# Designing a minibinder for bacterial glutaredoxin arsenate reductase

Target, glutaredoxin arsenate reductase: MIKVLFVCVHNSARSQMAEAFLNDLGKDYFIAESAGLEPGTINPLIVKVMAEVGYDLSQNTTNSVFDYFKEGRLYSIIVKVCDLENGQRCPIFPLAMNVLDWTFEDPADFTGTEEEQLEQARHLRYKIRENVIDLINTYKDSI

Starting binder: NNFPLFSKEEIRRQFREFKEITEDFFEEKYERLKKEGASEKALKEVLEEFEEIMKDINETEERVLNQ

Co-folded model of the target and the binder:
Amino acid sequence: MIKVLFVCVHNSARSQMAEAFLNDLGKDYFIAESAGLEPGTINPLIVKVMAEVGYDLSQNTTNSVFDYFKEGRLYSIIVKVCDLENGQRCPIFPLAMNVLDWTFEDPADFTGTEEEQLEQARHLRYKIRENVIDLINTYKDSI
Amino acid sequence: NNFPLFSKEEIRRQFREFKEITEDFFEEKYERLKKEGASEKALKEVLEEFEEIMKDINETEERVLNQ
């Protein structure tokens, strides 16, 4: 099984969605986890749009990359999704075979009515899912 | 079982990158809390957390390099 870590600053939205999609769509080949530099709380907008497509993120916790490192966790692939968070850099774990950078909108920056923000979140959900499928097809036979 | 083979130079480069990002994060956190008026105790706790994490990183690097 190929181990993947999705990282961002707070582990509250994009990394959580990516983890959920990969663990579902790639379960035959991949085990996904997610963490952040400064764990926050799960974004309720993301909980709602993921529920629309059958994923319950309401019980998810956010996790610290430093705790995961201290526990001795290792990953073949690190996916950084925090490049959009005001230029802050995500840590990467040493000894990863591949480090990927994914550029996505930060849901904290969505504007408009609730319905307008939900549409932005659905578009983000779509883009993240497409990147997860591409990751699966690229790496499922590489180990 | 599927352990990648890295040169010692590549291992040092990867650990250096992780240490630098960690240093940058804790420096930014410390300065942010100081500007927000955090107590001397809270600021000391941030430094202690940083020192513990850096110790873990350095010890792990040493173990990997000596395998």

Every structure described here, and every gain, loss or tie in binding, is a computational estimate rather than a measurement.

## The opening loop and the helical face

Mutant 1. Is predicted binding diminished in the N2E, K29V, R32K variant?

Result: Yes, it is diminished. On binder helix 1, Arg32 forms a salt bridge with target Glu38 and Lys29 grazes it, whereas Lys32 and Val29 find no steady partner. Glu2, in the binder's opening loop, only brushes target Leu74. The lost charge pairing is a plausible cause, and the starting design remains the running best.

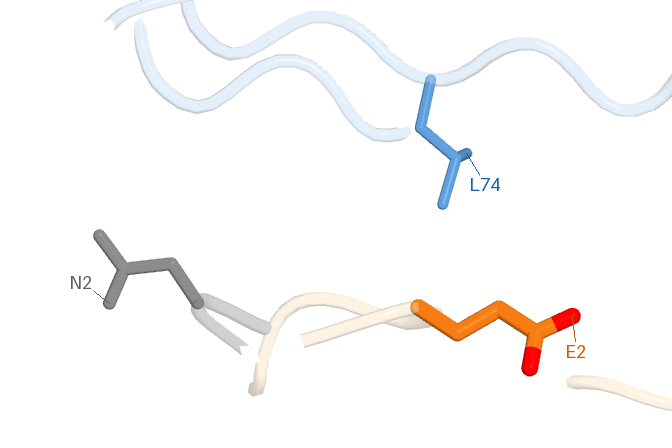
N2E near target Leu74, with the old binder laid onto the new pose; the old side chain is gray, the new one orange and target residues blue. Dashes in these pictures mark polar contacts in a single prediction; the description keeps to bonds found in a majority of the models.

Mutant 2. With P4K, F18L and I57V, is the binder predicted to become less sticky?

Result: Yes, less sticky. Lys4 gives up the loop proline's contact with target Met97. On helix 1, binder Phe18 lies against target Phe69, Pro91 and Pro94, but the smaller leucine misses Pro91. Val57 on helix 2 still meets target Phe69. Reduced nonpolar coverage may outweigh the new salt bridges that appear elsewhere.

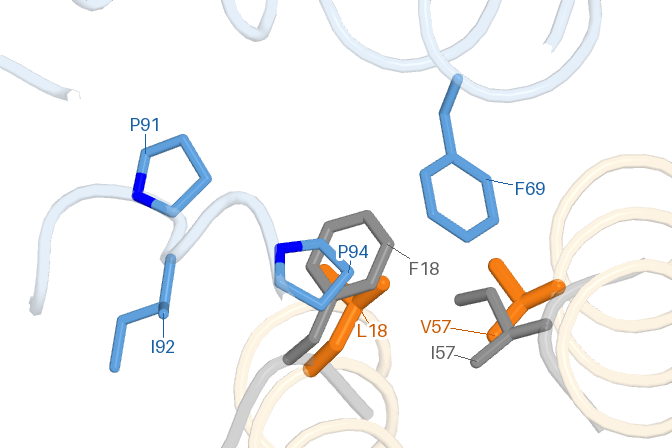
F18L and I57V with target Phe69, Pro91, Ile92 and Pro94.

Mutant 3. Do Q14M, E28L and I57P sacrifice predicted binding strength?

Result: Yes, a great deal. Binder Met14 and Leu28 lose their predecessors' hydrogen bonds to the target's Leu95 backbone and Gln88, respectively. Binder Pro57 leaves target Phe69, and the pose shifts. Proline lacks the backbone NH that helices rely on, so it may also distort helix 2.

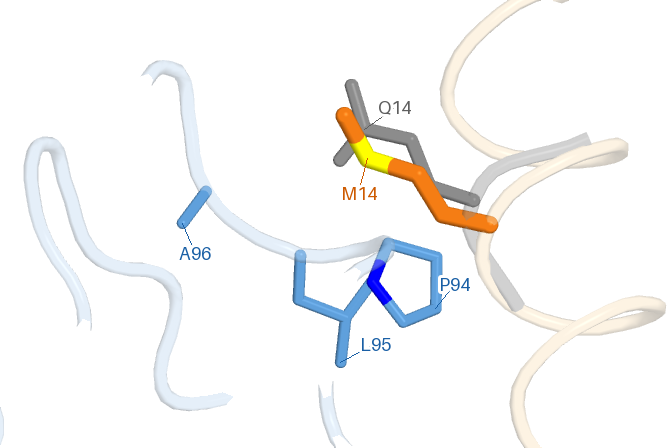
Q14M with target Pro94, Leu95 and Ala96, the old binder laid onto the new pose.

Mutant 4. Is the F6Y, E17A, K29I version expected to bind better than the running best?

Result: No, it is a poorer predicted binder. Binder Tyr6 keeps the loop against target Leu95 and adds hydrogen bonds to the backbone of target Ala96 and Met97. However, binder Ala17 scarcely reaches target Ile92, where the glutamate rests, and Ile29, like the lysine, only skims target Glu38. Extra hydrogen bonds do not guarantee a net gain.

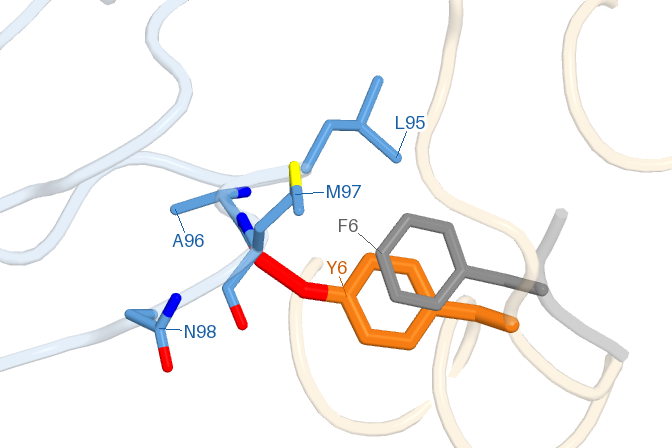
F6Y with target Leu95, Ala96, Met97 and Asn98.

Mutant 5. In the model, do F18A, R32Y and I57V tighten or loosen the complex?

Result: They loosen it greatly. The binder can no longer be placed reliably, so there are no new contacts to interpret. Removing both the ring that covers target Phe69, Pro91 and Pro94 and the charge that pairs with target Glu38 probably leaves helix 1 poorly anchored.

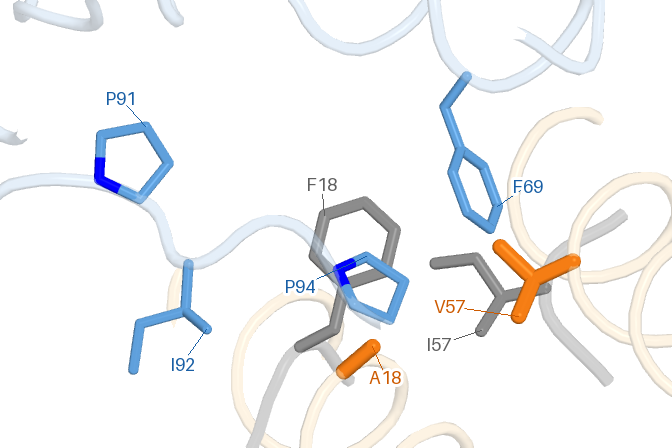
F18A and I57V with target Phe69, Pro91, Ile92 and Pro94.

Mutant 6. Is computed binding diminished by N2L?

Result: No, it is about the same. Binder Asn2 has no stable partner, while leucine settles against target Met97. This nonpolar contact from the loop seems to add little, and the substitution is not carried forward.

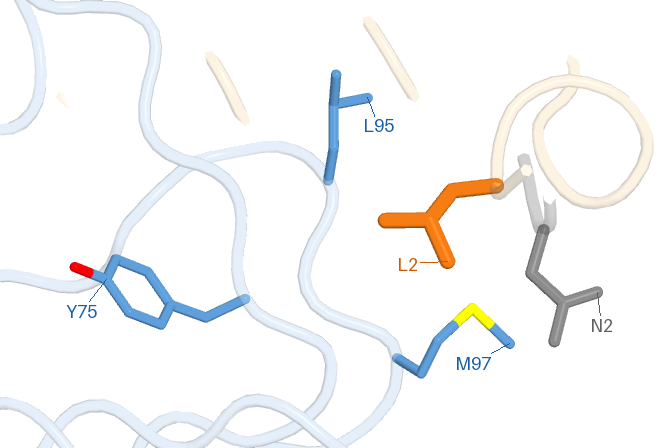
N2L with target Tyr75, Leu95 and Met97, the old binder laid onto the new pose.

Mutant 7. With Q14E, F26I and R32E, does the modelled binder become less sticky?

Result: Yes, far less. Binder Glu14 retains the hydrogen bond to the target's Leu95 backbone, but Ile26 loses the phenylalanine's contact with target Phe66. Reversing the charge at binder position 32 removes the salt bridge to target Glu38. Both losses plausibly loosen the same stretch of helix 1.

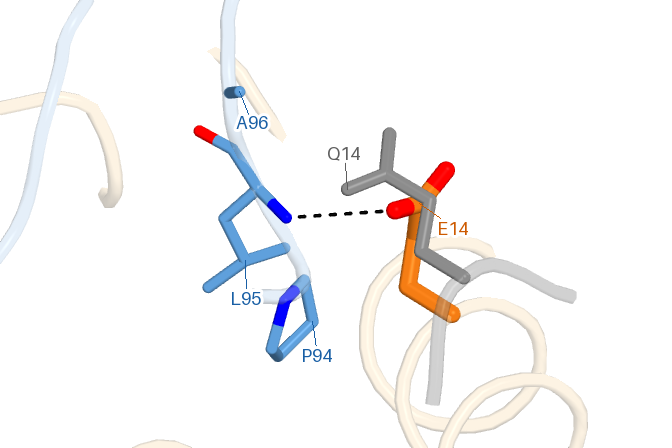
Q14E with target Pro94, Leu95 and Ala96.

Mutant 8. Do F18L, F25Y and T60V sacrifice computed binding strength?

Result: Yes, strength is sacrificed. Binder Leu18 keeps the phenylalanine's partners this time, and Val60, like the threonine, touches target Phe69. Binder Tyr25 hydrogen-bonds to target Glu38 and reaches Pro91, but leaves Phe66. That lost aromatic contact, or leucine's smaller surface, could explain the decline.

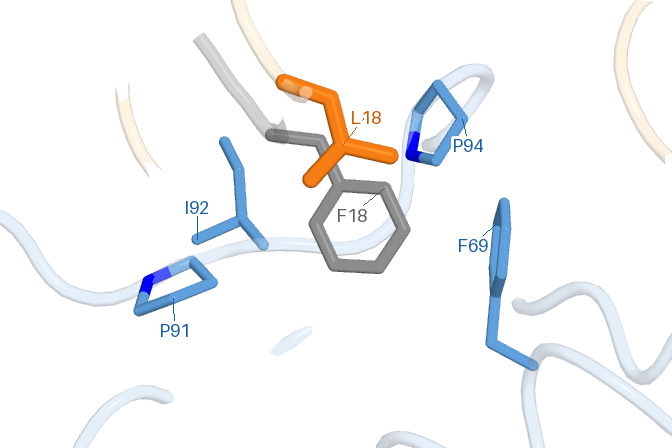
F18L with target Phe69, Pro91, Ile92 and Pro94.

## Around target Leu95, Leu74, Phe66 and Phe69

Mutant 9. Is the V64Y version a better predicted binder than the running best?

Result: Yes, it is the better one. Near the end of helix 2, both valine and tyrosine touch target Leu95. With tyrosine present, binder Phe6 reaches target Ala96, while binder Gln14 rests against target Leu95 and hydrogen-bonds to the Ala96 backbone. The larger side chain may help seat this target loop against the binder. V64Y is carried forward.

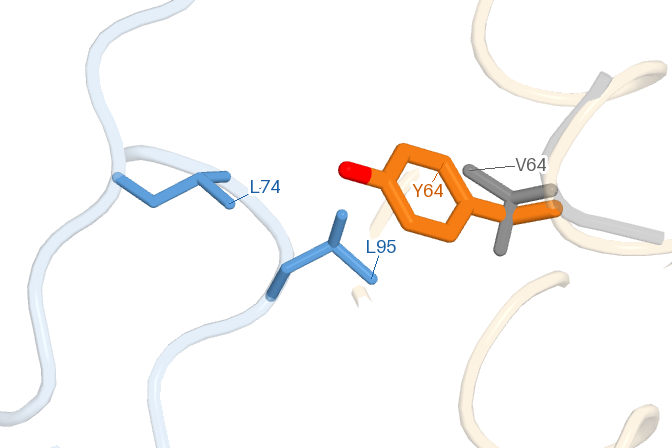
V64Y with target Leu74 and Leu95.

Mutant 10. Does F3V tighten or loosen the modelled complex?

Result: Neither; it is essentially unchanged. In the binder's loop, Phe3 has no lasting contact, whereas valine meets target Leu74. As with N2L, an added loop contact brings no clear benefit, and the running best stands.

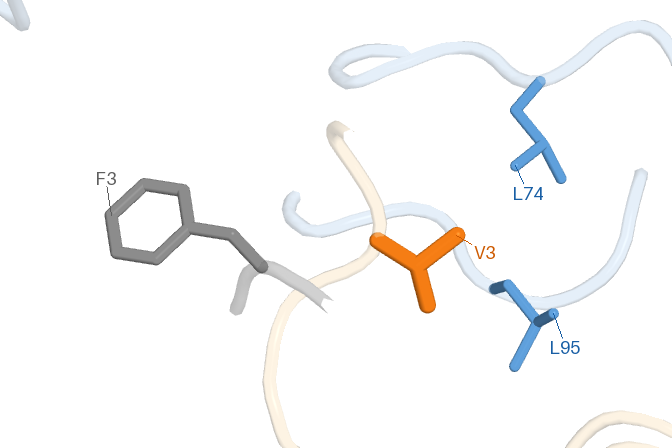
F3V with target Leu74 and Leu95.

Mutant 11. Is predicted binding diminished in the T22D variant?

Result: Yes, it is diminished. Both threonine and aspartate at this helix 1 position touch target Phe66, but binder Phe18 now loses that ring and binder Gln14 loses target Pro94. A carboxylate is costly to shield from water, which probably makes it a poor neighbour for this aromatic patch.

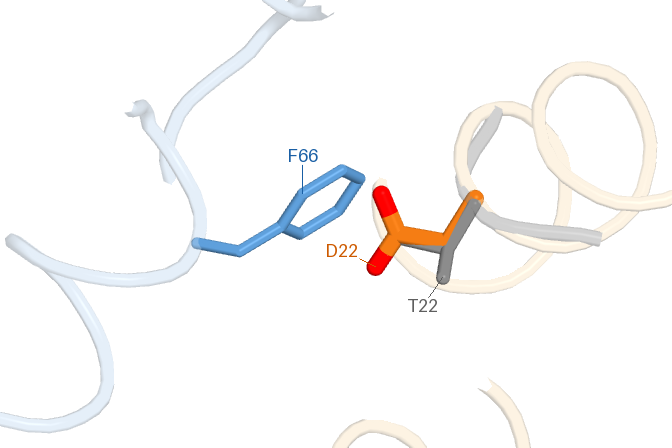
T22D with target Phe66.

Mutant 12. With F3V, F15M and T60V, is the binder expected to become less sticky?

Result: No, it is predicted to become stickier. Binder Val3 picks up target Leu74, and Met15 on helix 1 keeps target Phe69 and Pro94 while releasing Leu95. Val60 replaces a hydroxyl with a methyl beside target Phe69, and binder Asp56 gains a salt bridge to target Lys70. Since F3V alone is neutral, a better nonpolar fit around Phe69 is a reasonable inference. All three substitutions join the running best.

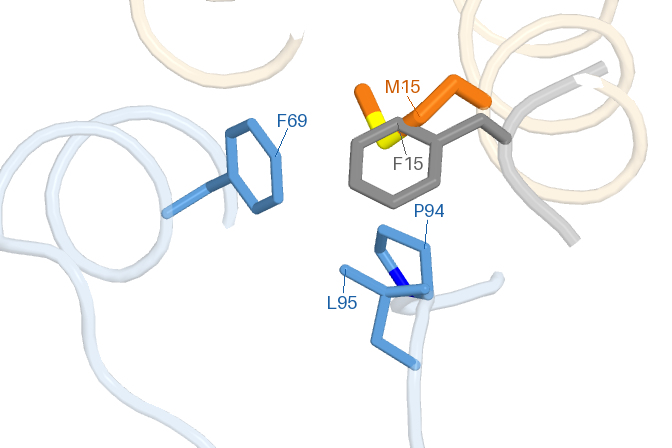
F15M with target Phe69, Pro94 and Leu95.

Mutant 13. Do D24W, I57W and Y64M sacrifice predicted binding strength?

Result: Yes, severely. Binder Trp24 stays against target Arg89 but has no negative charge to complement it. Trp57 keeps target Phe69 while losing Phe66, and binder Asp56 loses its salt bridge to target Lys70. Binder Met64 adds target Gly72 and Leu74 to its Leu95 contact without rescuing the design. Tryptophan may be too bulky at position 57.

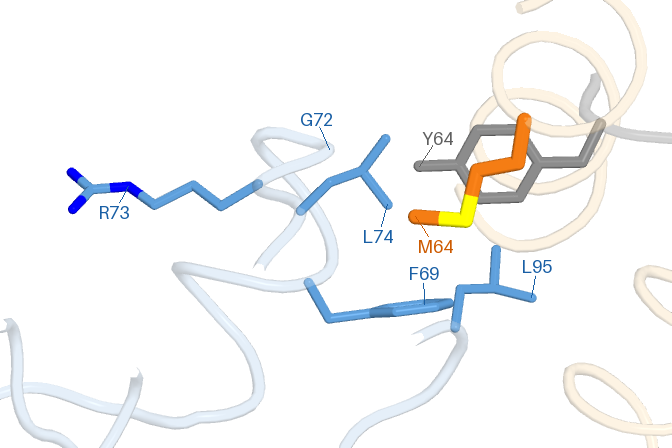
Y64M with target Phe69, Gly72, Arg73, Leu74 and Leu95.

## Helix 1 and the target loops around Glu38 and Pro91

Mutant 14. Is the M15E, F25Y, K29N version expected to outperform the running best?

Result: No, its predicted binding is far poorer. Binder Glu15 abandons target Phe69 and only grazes Pro94 and Leu95. Asn29 loses the salt bridge that Lys29 makes with target Glu38 in the running best, binder Arg32 loses its own, and the pose shifts. Although Tyr25 gains target Phe66, a charge facing nonpolar surface and the broken ion pairs probably dominate.

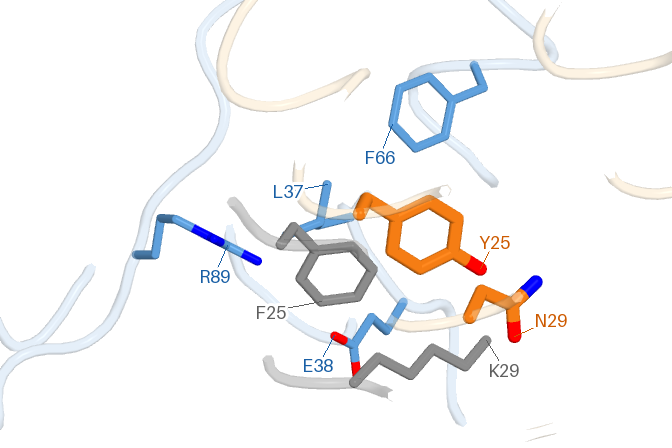
F25Y and K29N with target Leu37, Glu38, Phe66 and Arg89.

Mutant 15. In the model, do N2Q, M15F and I21H tighten or loosen the complex?

Result: They loosen it. In the running best, binder Asn2 hydrogen-bonds to the target's Tyr75 backbone and rests on Met97; glutamine merely brushes Met97. Binder Phe15 regains target Leu95. His21 extends beyond the isoleucine's partner, target Ile92, to Arg89, Pro91 and the Cys90 backbone. With such mixed changes, the contacts do not readily explain the decline.

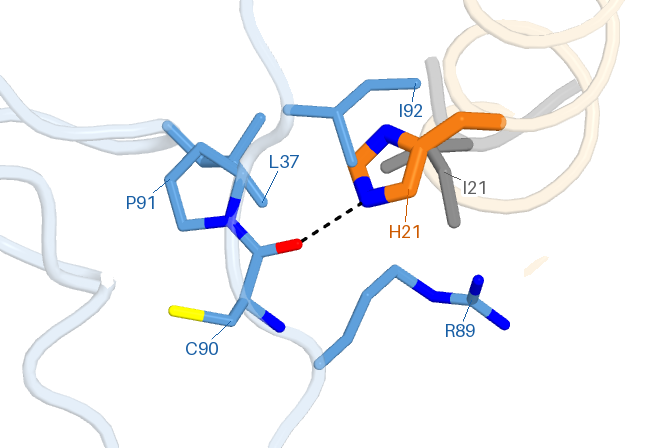
I21H with target Leu37, Arg89, Cys90, Pro91 and Ile92.

Mutant 16. Is computed binding diminished in the N2L, I21F, K29L variant?

Result: No, it is enhanced. Where binder Ile21 meets only target Ile92, phenylalanine also spans Leu37, Arg89, Cys90 and Pro91. Binder Leu2 trades a hydrogen bond for nonpolar contact with target Leu74 and Tyr75. Leu29 gives up its salt bridge to target Glu38, but binder Arg32 keeps its own. The broad nonpolar ring is a likely contributor, although no mutant isolates it. All three substitutions are carried forward.

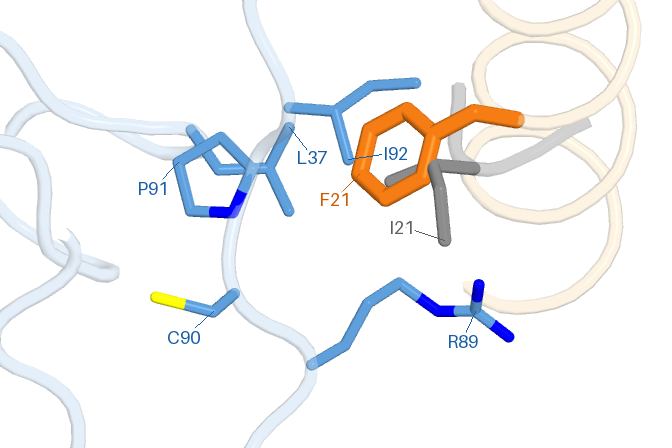
I21F with target Leu37, Arg89, Cys90, Pro91 and Ile92.

## The target helix bearing Phe66, Phe69 and Lys70

Mutant 17. With F6M, F18L and F26Y, does the modelled binder become less sticky?

Result: Yes, much less. Binder Phe18 bridges the target's helix, at Phe66 and Phe69, and its loop, at Ile92 and Pro94; leucine holds only Phe69 and Pro94. Binder Met6 keeps target Leu95 but loses Met97, while Tyr26 remains on target Phe66. Every mutant replacing Phe18 fares worse, suggesting that its ring matters, though it is never changed alone.

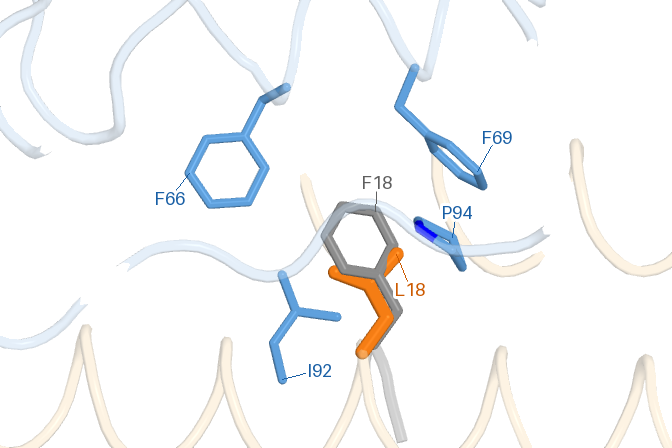
F18L with target Phe66, Phe69, Ile92 and Pro94.

Mutant 18. Does I53V sacrifice predicted binding strength?

Result: No, strength is roughly preserved. On binder helix 2, valine reaches target Phe66 just as isoleucine does, so the extra carbon appears dispensable. The running best keeps Ile53.

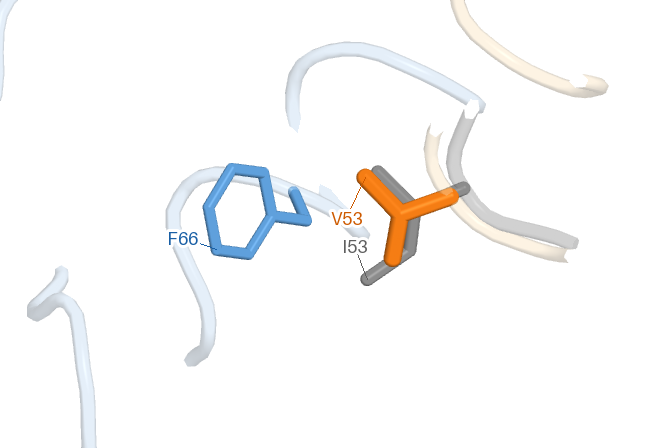
I53V with target Phe66.

Mutant 19. Is the V3W, M15I, D56Q version a better predicted binder than the running best?

Result: No, it is far poorer. Binder Trp3 loses even the valine's glancing contact with target Leu74. Ile15 retains target Leu95 but not Phe69 or Pro94, perhaps because its branched side chain lacks methionine's reach. Neutral Gln56 lies against target Phe69 and Lys70 but cannot form the aspartate's salt bridge. None of these substitutions is kept.

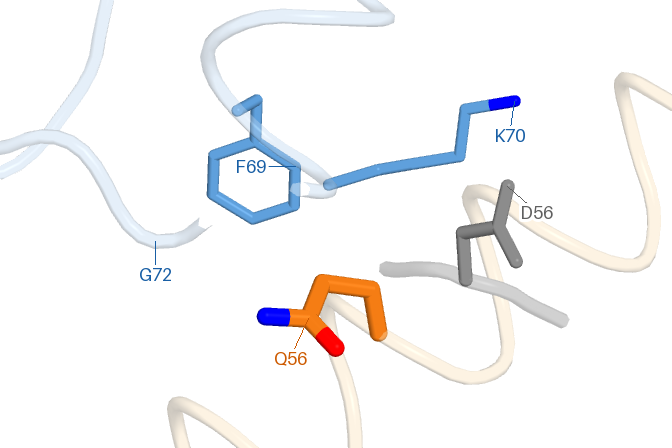
D56Q with target Phe69, Lys70 and Gly72.

## The whole interface

The overall best is mutant 16, predicted to bind far better than the starting design, with a confidently modelled interface. It carries N2L, F3V, F15M, I21F, K29L, T60V and V64Y.

Final binder: NLVPLFSKEEIRRQMREFKEFTEDFFEELYERLKKEGASEKALKEVLEEFEEIMKDINEVEERYLNQ

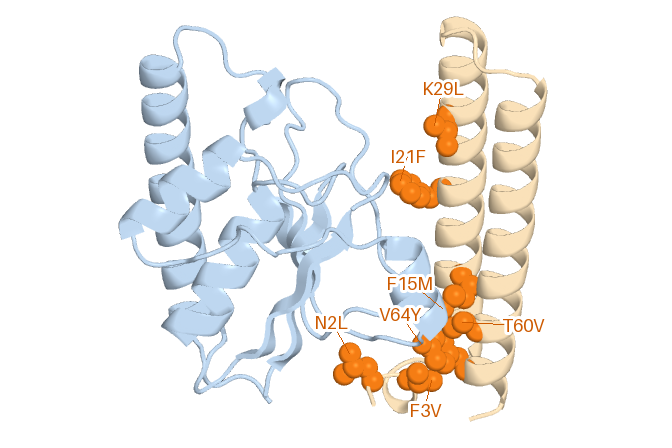
The final complex, with the target pale blue, the binder pale orange and side chains that differ from the start as orange spheres.

The predictions favor a continuous nonpolar face over target Phe66, Phe69 and the loop from Pro91 to Leu95. On binder helix 1, that means phenylalanines at 18, 21, 25 and 26, flexible methionine at 15 and uncharged threonine at 22. On helix 2, they favor medium aliphatic side chains at 53, 57 and 60, and tyrosine at 64, the only gain traced to a single substitution.

Polar contacts border this face: binder Gln14 bonds to the target's Leu95 backbone, and binder Glu28, Arg32 and Asp56 pair with target Arg89, Glu38 and Lys70, respectively. In the binder's loop, Phe6 covers target Leu95 and Met97, while nonpolar substitutions at 2 or 3 do little alone.

The predictions argue against aspartate at binder position 22. Less certainly, because these changes come in combinations, they also favor avoiding a smaller residue at 18, a negative charge at 15, proline or tryptophan at 57, and loss of the salt bridges at 32 and 56.